The starting design is a nanobody that sits against a cyclase/dehydrase from Mycobacteriaceae. Its CDR1, CDR2 and framework meet a target loop and the start of the following helix, while CDR3 lies between that helix and a nearby strand.

Target: MAITEVREVTIEATPDEVMSVLVDMESLPQWSSAHQEIDILERDAEGRPTRARQVVKIVGVSDEQVLEYVFDDGGVSWTLVSSGQQRAQRGRYTLTPHGDASTLVRFELTVDLIAPLPGFLIRQGAKGLMDTATKGLRKRTLEVKRA

Starting nanobody: EVQLVESGGGLVQPGGSLRLSCAASGRTDIINVMAWYRQAPGKGRELVAGIANSGRIDYADSVKGRFTISRDNAKNTLYLQMNSLRPEDTAVYYCVAIEIIYLGDDDTDFDLKDYWGQGTLVTVSS

Here is the predicted structure of the unmutated complex.
């Protein structure tokens, strides 16, 4: 069963400031309730993660996954390498300058679950996941900016 | 701590009907959702229908209009009425109970724990 969600948030920080939070994947468990554990497995020449093992909770289901990441000028994309609970996953954060001090952030996620759930549970869990990925990212970025 | 026992499976001709039952016992107070899943030979498990304590119901598209899920709360029993059966409905049918464990006041932040019966075979064949 494939789940596709798209959300946008405007963050009062530059694209570079937002990107710095996205690159710092090891901090995800500190601000994302979906992320229980993360270990960076590989990095590119610039030190950015290209592969990570993580334990995540999606729609009430915990899962150990390996993801592969590609950072570019406009954001970060990822795909699933392995998982106990998912056949596939792909996602992207797209960062667009919004004036001289803000960023429009678009979060897209597609997940194909091995064991489908009743739609009413999926809808309930997806709201929390999208809020964490957008509003949670905004909160974390502003915290890091002020520090 | 939740036990589920399915019954009512069997052999039926195309176009026929069957009613599956699932008796729940043990810690039935923790069950928030009950559902029927099925697994055809060589295929993965798929959702057939689910019902929440609130009364919300979802059906798989392939069974809408033909199958009806219902629950008798006094008997802690889940039912699946299957009408207009087709050969592609042939599968082992599983009763599933789902506990929702909320992590605070936000109803969007939760863990799921599921409990599975042993399954009952439904064969739709001439």
């Amino acid at each position: 069963m494939a789940i596709t969600e798209v959300r946008e948030v405007t963050i009062e920080a530059t694209p570079d400031e937002v990107m710095s939070v996205l690159v710092d994947m090891e901090s995800l468990p500190q601000w994302s309730s979906a992320h229980q554990e993360i270990d960076i497995l590989e990095r590119d020449a610039e030190g950015r993660p290209t592969r990570a093992r993580q334990v995540v909770k999606i729609v009430g289901v915990s899962d150990e996954q390996v993801l592969e990441y590609v950072f570019d000028d406009g954001g970060v994309s990822w795909t699933l390498v392995s998982s106990g609970q998912q056949r596939a996953q792909r996602g992207r954060y797209t960062l667009t300058p919004h004036g001289d001090a803000s960023t429009l952030v678009r979060f897209e996620l597609t997940v194909d679950l091995i064991a489908p759930l009743p739609g009413f549970l999926i809808r309930q869990g997806a709201k929390g996941l999208m809020d964490t990925a957008t509003k949670g990212l905004r909160k974390r970025t502003l915290e890091v900016k002020r520090a | 701590e939740v036990q589920l026992v399915e019954s009512g499976g069997g052999l039926v001709q195309p176009g026929g009907s069957l009613r599956l039952s699932c008796a729940a016992s043990g810690r039935t107070d923790i069950i928030n959702v009950m559902a029927w899943y099925r697994q055809a030979p060589g295929k993965g498990r798929e959702l057939v229908a689910g019902i929440a304590n609130s009364g919300r119901i979802d059906y798989a598209d392939s069974v809408k209009g033909r199958f009806t899920i219902s629950r008798d709360n006094a008997k802690n029993t889940l039912y699946l009425q299957m009408n207009s059966l087709r050969p592609e409905d042939t599968a082992v049918y599983y009763c599933v109970a789902i506990e929702i464990i909320y992590l605070g006041d936000d109803d969007t932040d939760f863990d799921l724990k599921d409990y599975w019966g042993q399954g009952t075979l439904v064969t739709v064949s001439s």

Numbering is sequential along each chain, not by an antibody scheme. Binder V33, A52, R56 and D58 gather around target F120, binder F110 rests against target V59, G60, Q124 and G125, and binder D109 and D111 form salt bridges with target K57. All structures and binding effects here are computed, and none is measured.

## R56W

What does R to W at position 56 of CDR2 do? It is predicted to diminish binding. Both side chains lie against target F120, so the contacts do not explain the loss, though the rigid indole may fit less easily than flexible arginine. The starting design remains the template, the best design so far and the base for each edit.

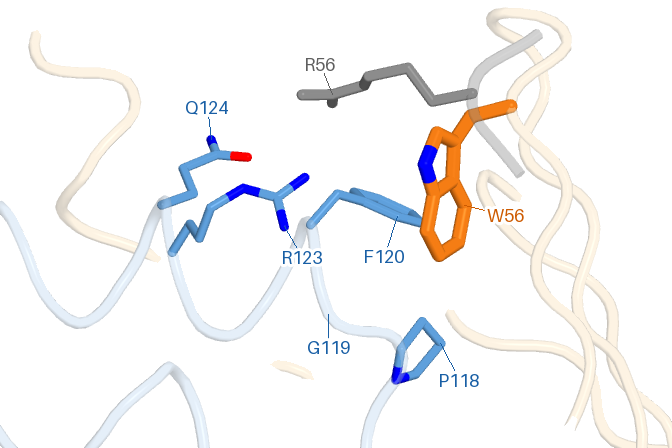
R to W at position 56, with the old side chain gray, the new one orange, and target P118, G119, F120, R123 and Q124 blue. Throughout, dashed lines are the polar contacts of just the one model drawn; a bond that most other predictions lack is treated as absent in the text.

## I100F

How does I to F at position 100 of CDR3 fare? The calculation strongly disfavors it. Isoleucine rests on target L121, whereas the mutant cannot be placed reliably on the target. The ring may be too large for this spot.

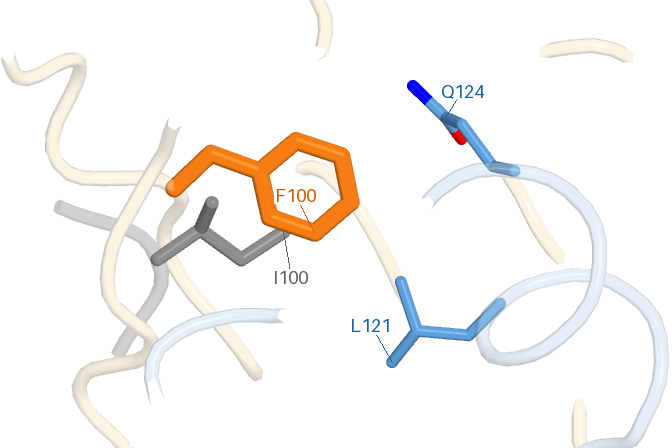
I to F at position 100, with target L121 and Q124.

## L103Y

Does L to Y at position 103 of CDR3 matter? It is predicted to be neutral, so the template keeps leucine. Either residue only grazes target K57, and the hydroxyl finds no steady target partner.

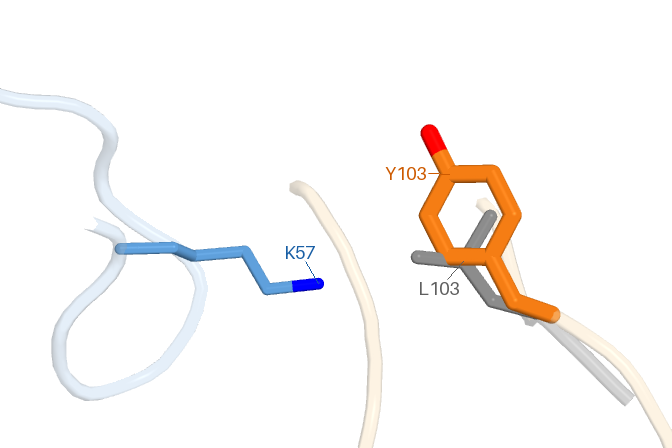
L to Y at position 103, with target K57.

## A52F

What follows from A to F at position 52 of CDR2? The modelled interaction gets much weaker. Alanine's methyl group touches target F120, but with phenylalanine no dependable binding arrangement emerges, perhaps because the rings crowd each other.

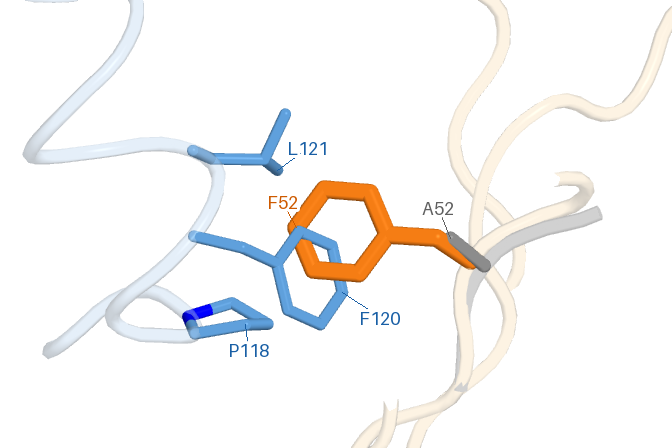
A to F at position 52, laid onto the template's pose, with target P118, F120 and L121.

## R56N

What about R to N at position 56? Predicted binding is essentially unchanged, and arginine stays. The shorter, uncharged asparagine still reaches target F120, suggesting that arginine's length and charge are dispensable.

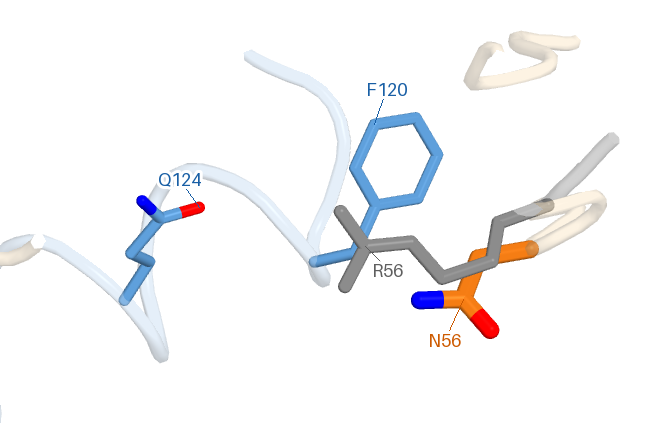
R to N at position 56, with target F120 and Q124.

## D107E

Does D to E at position 107 of CDR3 shift anything? The calculation has no clear preference, so the edit is dropped. Both residues hydrogen-bond to target Q124 through their backbone, which probably makes side-chain length unimportant. Binder Y37 gains packing against target P116, to no evident benefit.

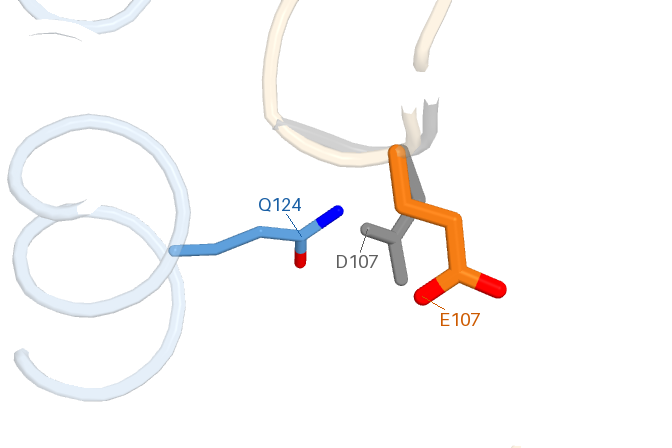
D to E at position 107, with target Q124.

## A52I

How does A to I at position 52 compare with the template? It is predicted to be neutral and is not kept. Isoleucine preserves the contact with target F120, while binder R56 loses its own and binder L47 leaves target P116. The site apparently tolerates a branched side chain better than an aromatic ring.

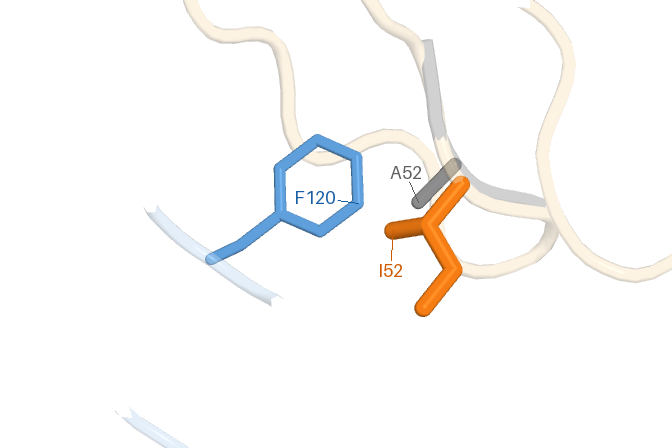
A to I at position 52, with target F120.

## G50F

What comes of G to F at position 50 of CDR2? The modelled interaction is about as strong as before, and glycine stays. Glycine hardly reaches target P118 and F120, while phenylalanine presses against both. Binder I98 also gains contact with target P118, and binder F110 with target L121. However, binder V33 loses target L121, and binder D58 loses its hydrogen bonds to the backbone of target G119 and F120. The gains and losses may cancel.

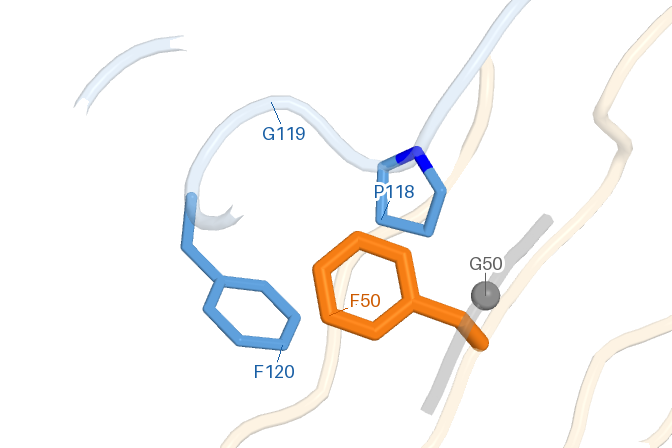
G to F at position 50, with target P118, G119 and F120.

## D111E

What is the effect of D to E at position 111 of CDR3? Predicted binding holds level, leaving the template unchanged. Aspartate's salt bridge to target K57 gives way to a faint touch on target K57 and G60, and the backbone of binder F110 loses its hydrogen bond to that lysine. These polar links seem to add little overall.

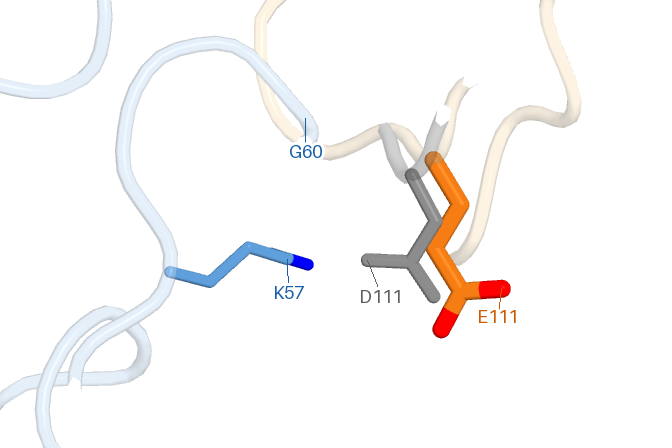
D to E at position 111, with target K57 and G60.

## D114L

How does D to L at position 114 of CDR3 turn out? It is predicted to boost binding, and this mutant becomes the template. Neither residue touches the target consistently, and binder L47 loses contact with target P116, so the contacts offer no explanation. Removing a charge near a nonpolar surface is one possible cause.

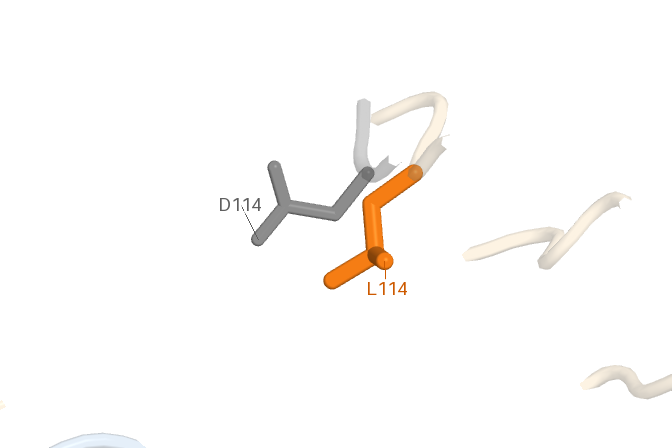
D to L at position 114, with no target residue close enough to draw.

## D58I

Does D to I at position 58 of CDR2 make a difference? It is predicted to be neutral and is set aside. Isoleucine keeps the contact with target F120 and adds target P118, but cannot make aspartate's hydrogen bond to the backbone of target G119. Binder A52 also parts from target F120. It looks like an even trade.

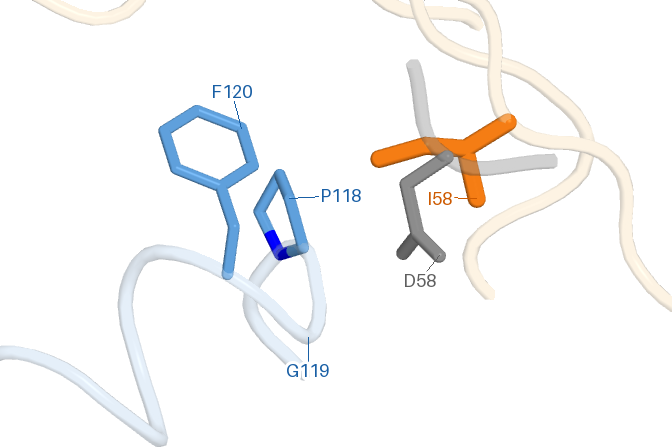
D to I at position 58, with target P118, G119 and F120.

## G50Q

What happens with G to Q at position 50? The edit is predicted to stabilize the complex and joins the template. Where glycine only brushes target F120, glutamine lies against target P118. Binder L47, D107 and F110 gain packing against target P116, Q124 and L121, respectively. Meanwhile, binder A52 and D58 lose target F120, and D58 loses its hydrogen bond to target G119. Flexible glutamine may fill the space more comfortably than phenylalanine, letting the wider interface settle.

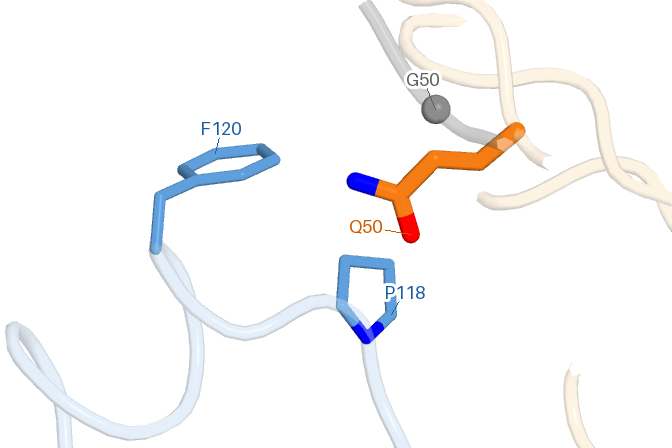
G to Q at position 50, with target P118 and F120.

## F110I

Where does F to I at position 110 of CDR3 lead? It is predicted to be highly deleterious, so phenylalanine stays. The ring contacts target V59, G60, L121, Q124 and G125, and its backbone hydrogen-bonds to target K57. The mutant's placement is uncertain, plausibly because the smaller, branched isoleucine cannot span the gap between target loop and helix.

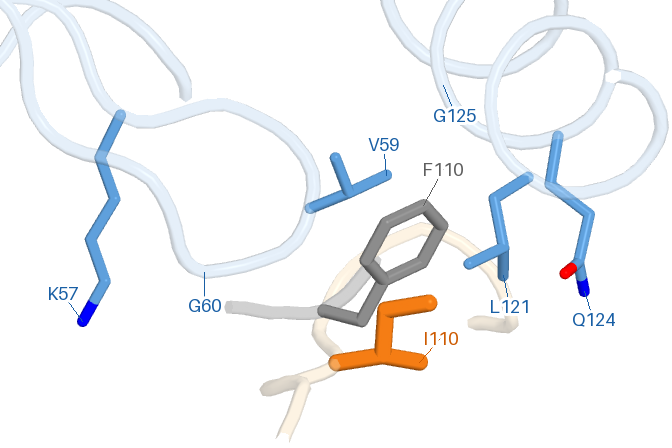
F to I at position 110, with target K57, V59, G60, L121, Q124 and G125.

## D111L

And D to L at position 111? The modelled interaction gets stronger, and the template takes up the edit. Packing against target K57 replaces the salt bridge, and binder L103 closes in on the same lysine, although binder F110 loses its backbone hydrogen bond there. Since glutamate gives up the same polar links without benefit, the gain probably comes from nonpolar contact with lysine's long hydrocarbon stem.

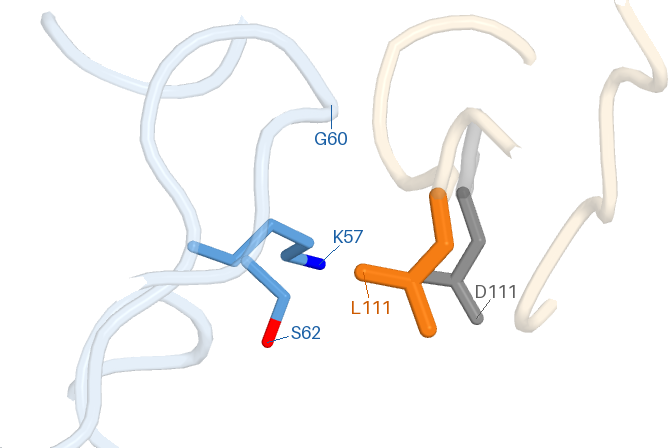
D to L at position 111, with target K57, G60 and S62.

## D29S

What does D to S at position 29 of CDR1 bring? The calculation neither favors nor disfavors it, and aspartate remains. Neither side chain makes lasting contact with the target, which likely accounts for the indifference.

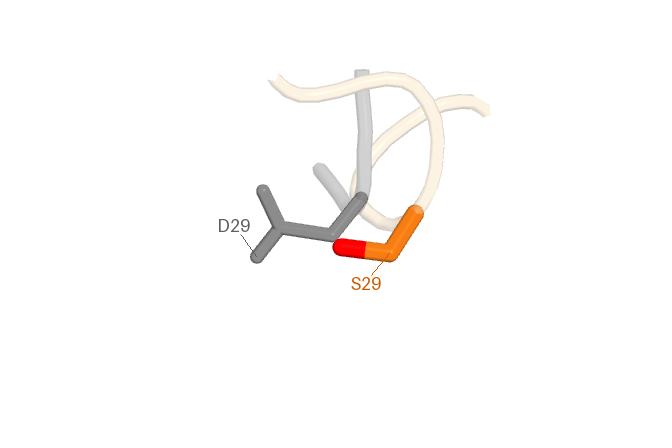
D to S at position 29, with no target residue close enough to draw.

## I100F on the updated template

How does I to F at position 100 behave in this setting? It is predicted to destabilize the complex severely and is rejected. Isoleucine still rests on target L121, and the mutant again has no trustworthy placement, suggesting a local limit on size or shape.

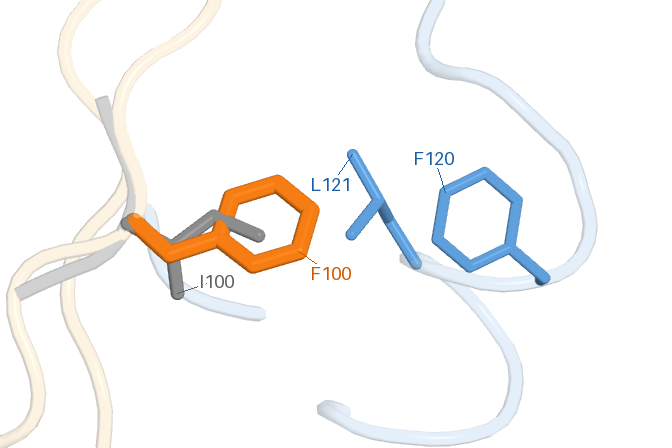
I to F at position 100, with target F120 and L121.

## R56H

Does R to H at position 56 alter the picture? It is predicted to be neutral, so the template stands. Arginine now sits near target R123, another positive charge, while histidine has no regular target contact. Any repulsion it relieves is probably small.

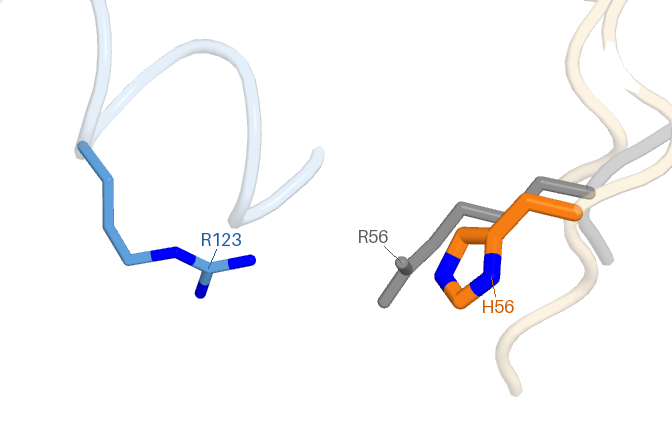
R to H at position 56, with target R123.

## The resulting design

Which design comes out best? It carries G to Q at position 50, D to L at position 111 and D to L at position 114. It is predicted to bind far better than the starting design, with a confidently modelled interface in which binder L114 now touches target L117.

Final nanobody: EVQLVESGGGLVQPGGSLRLSCAASGRTDIINVMAWYRQAPGKGRELVAQIANSGRIDYADSVKGRFTISRDNAKNTLYLQMNSLRPEDTAVYYCVAIEIIYLGDDDTDFLLKLYWGQGTLVTVSS

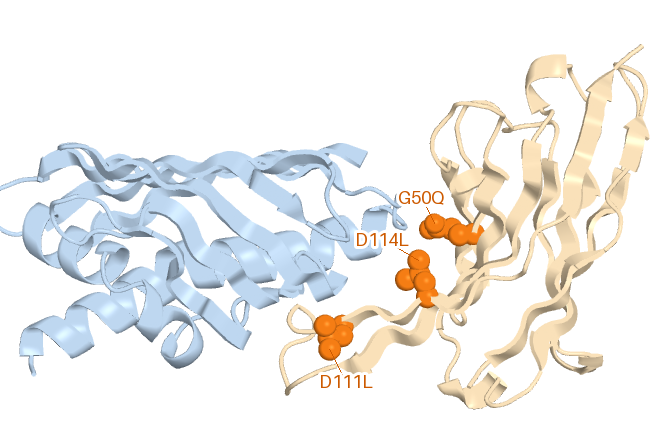
The whole final complex, with the target pale blue, the binder pale orange and the side chains that differ from the start as orange spheres.

What does this target want from a binder? The predictions favor closely fitted, largely nonpolar packing. In CDR3, that means aromatic F110 between the target loop and helix, aliphatic I100 against target L121, and leucines at 112 and 114 beside target L117. Around target K57, they favor leucine at binder position 111, with binder D109 still supplying a salt bridge. Near target P116 and P118, glutamine does best of the residues tried at binder position 50, alongside framework Y37 and L47.

The predictions disfavor phenylalanine at binder positions 52 and 100, tryptophan at 56 and isoleucine at 110. The edits tried at 29, 58, 103 and 107 make little difference, and no added aromatic ring is predicted to boost binding.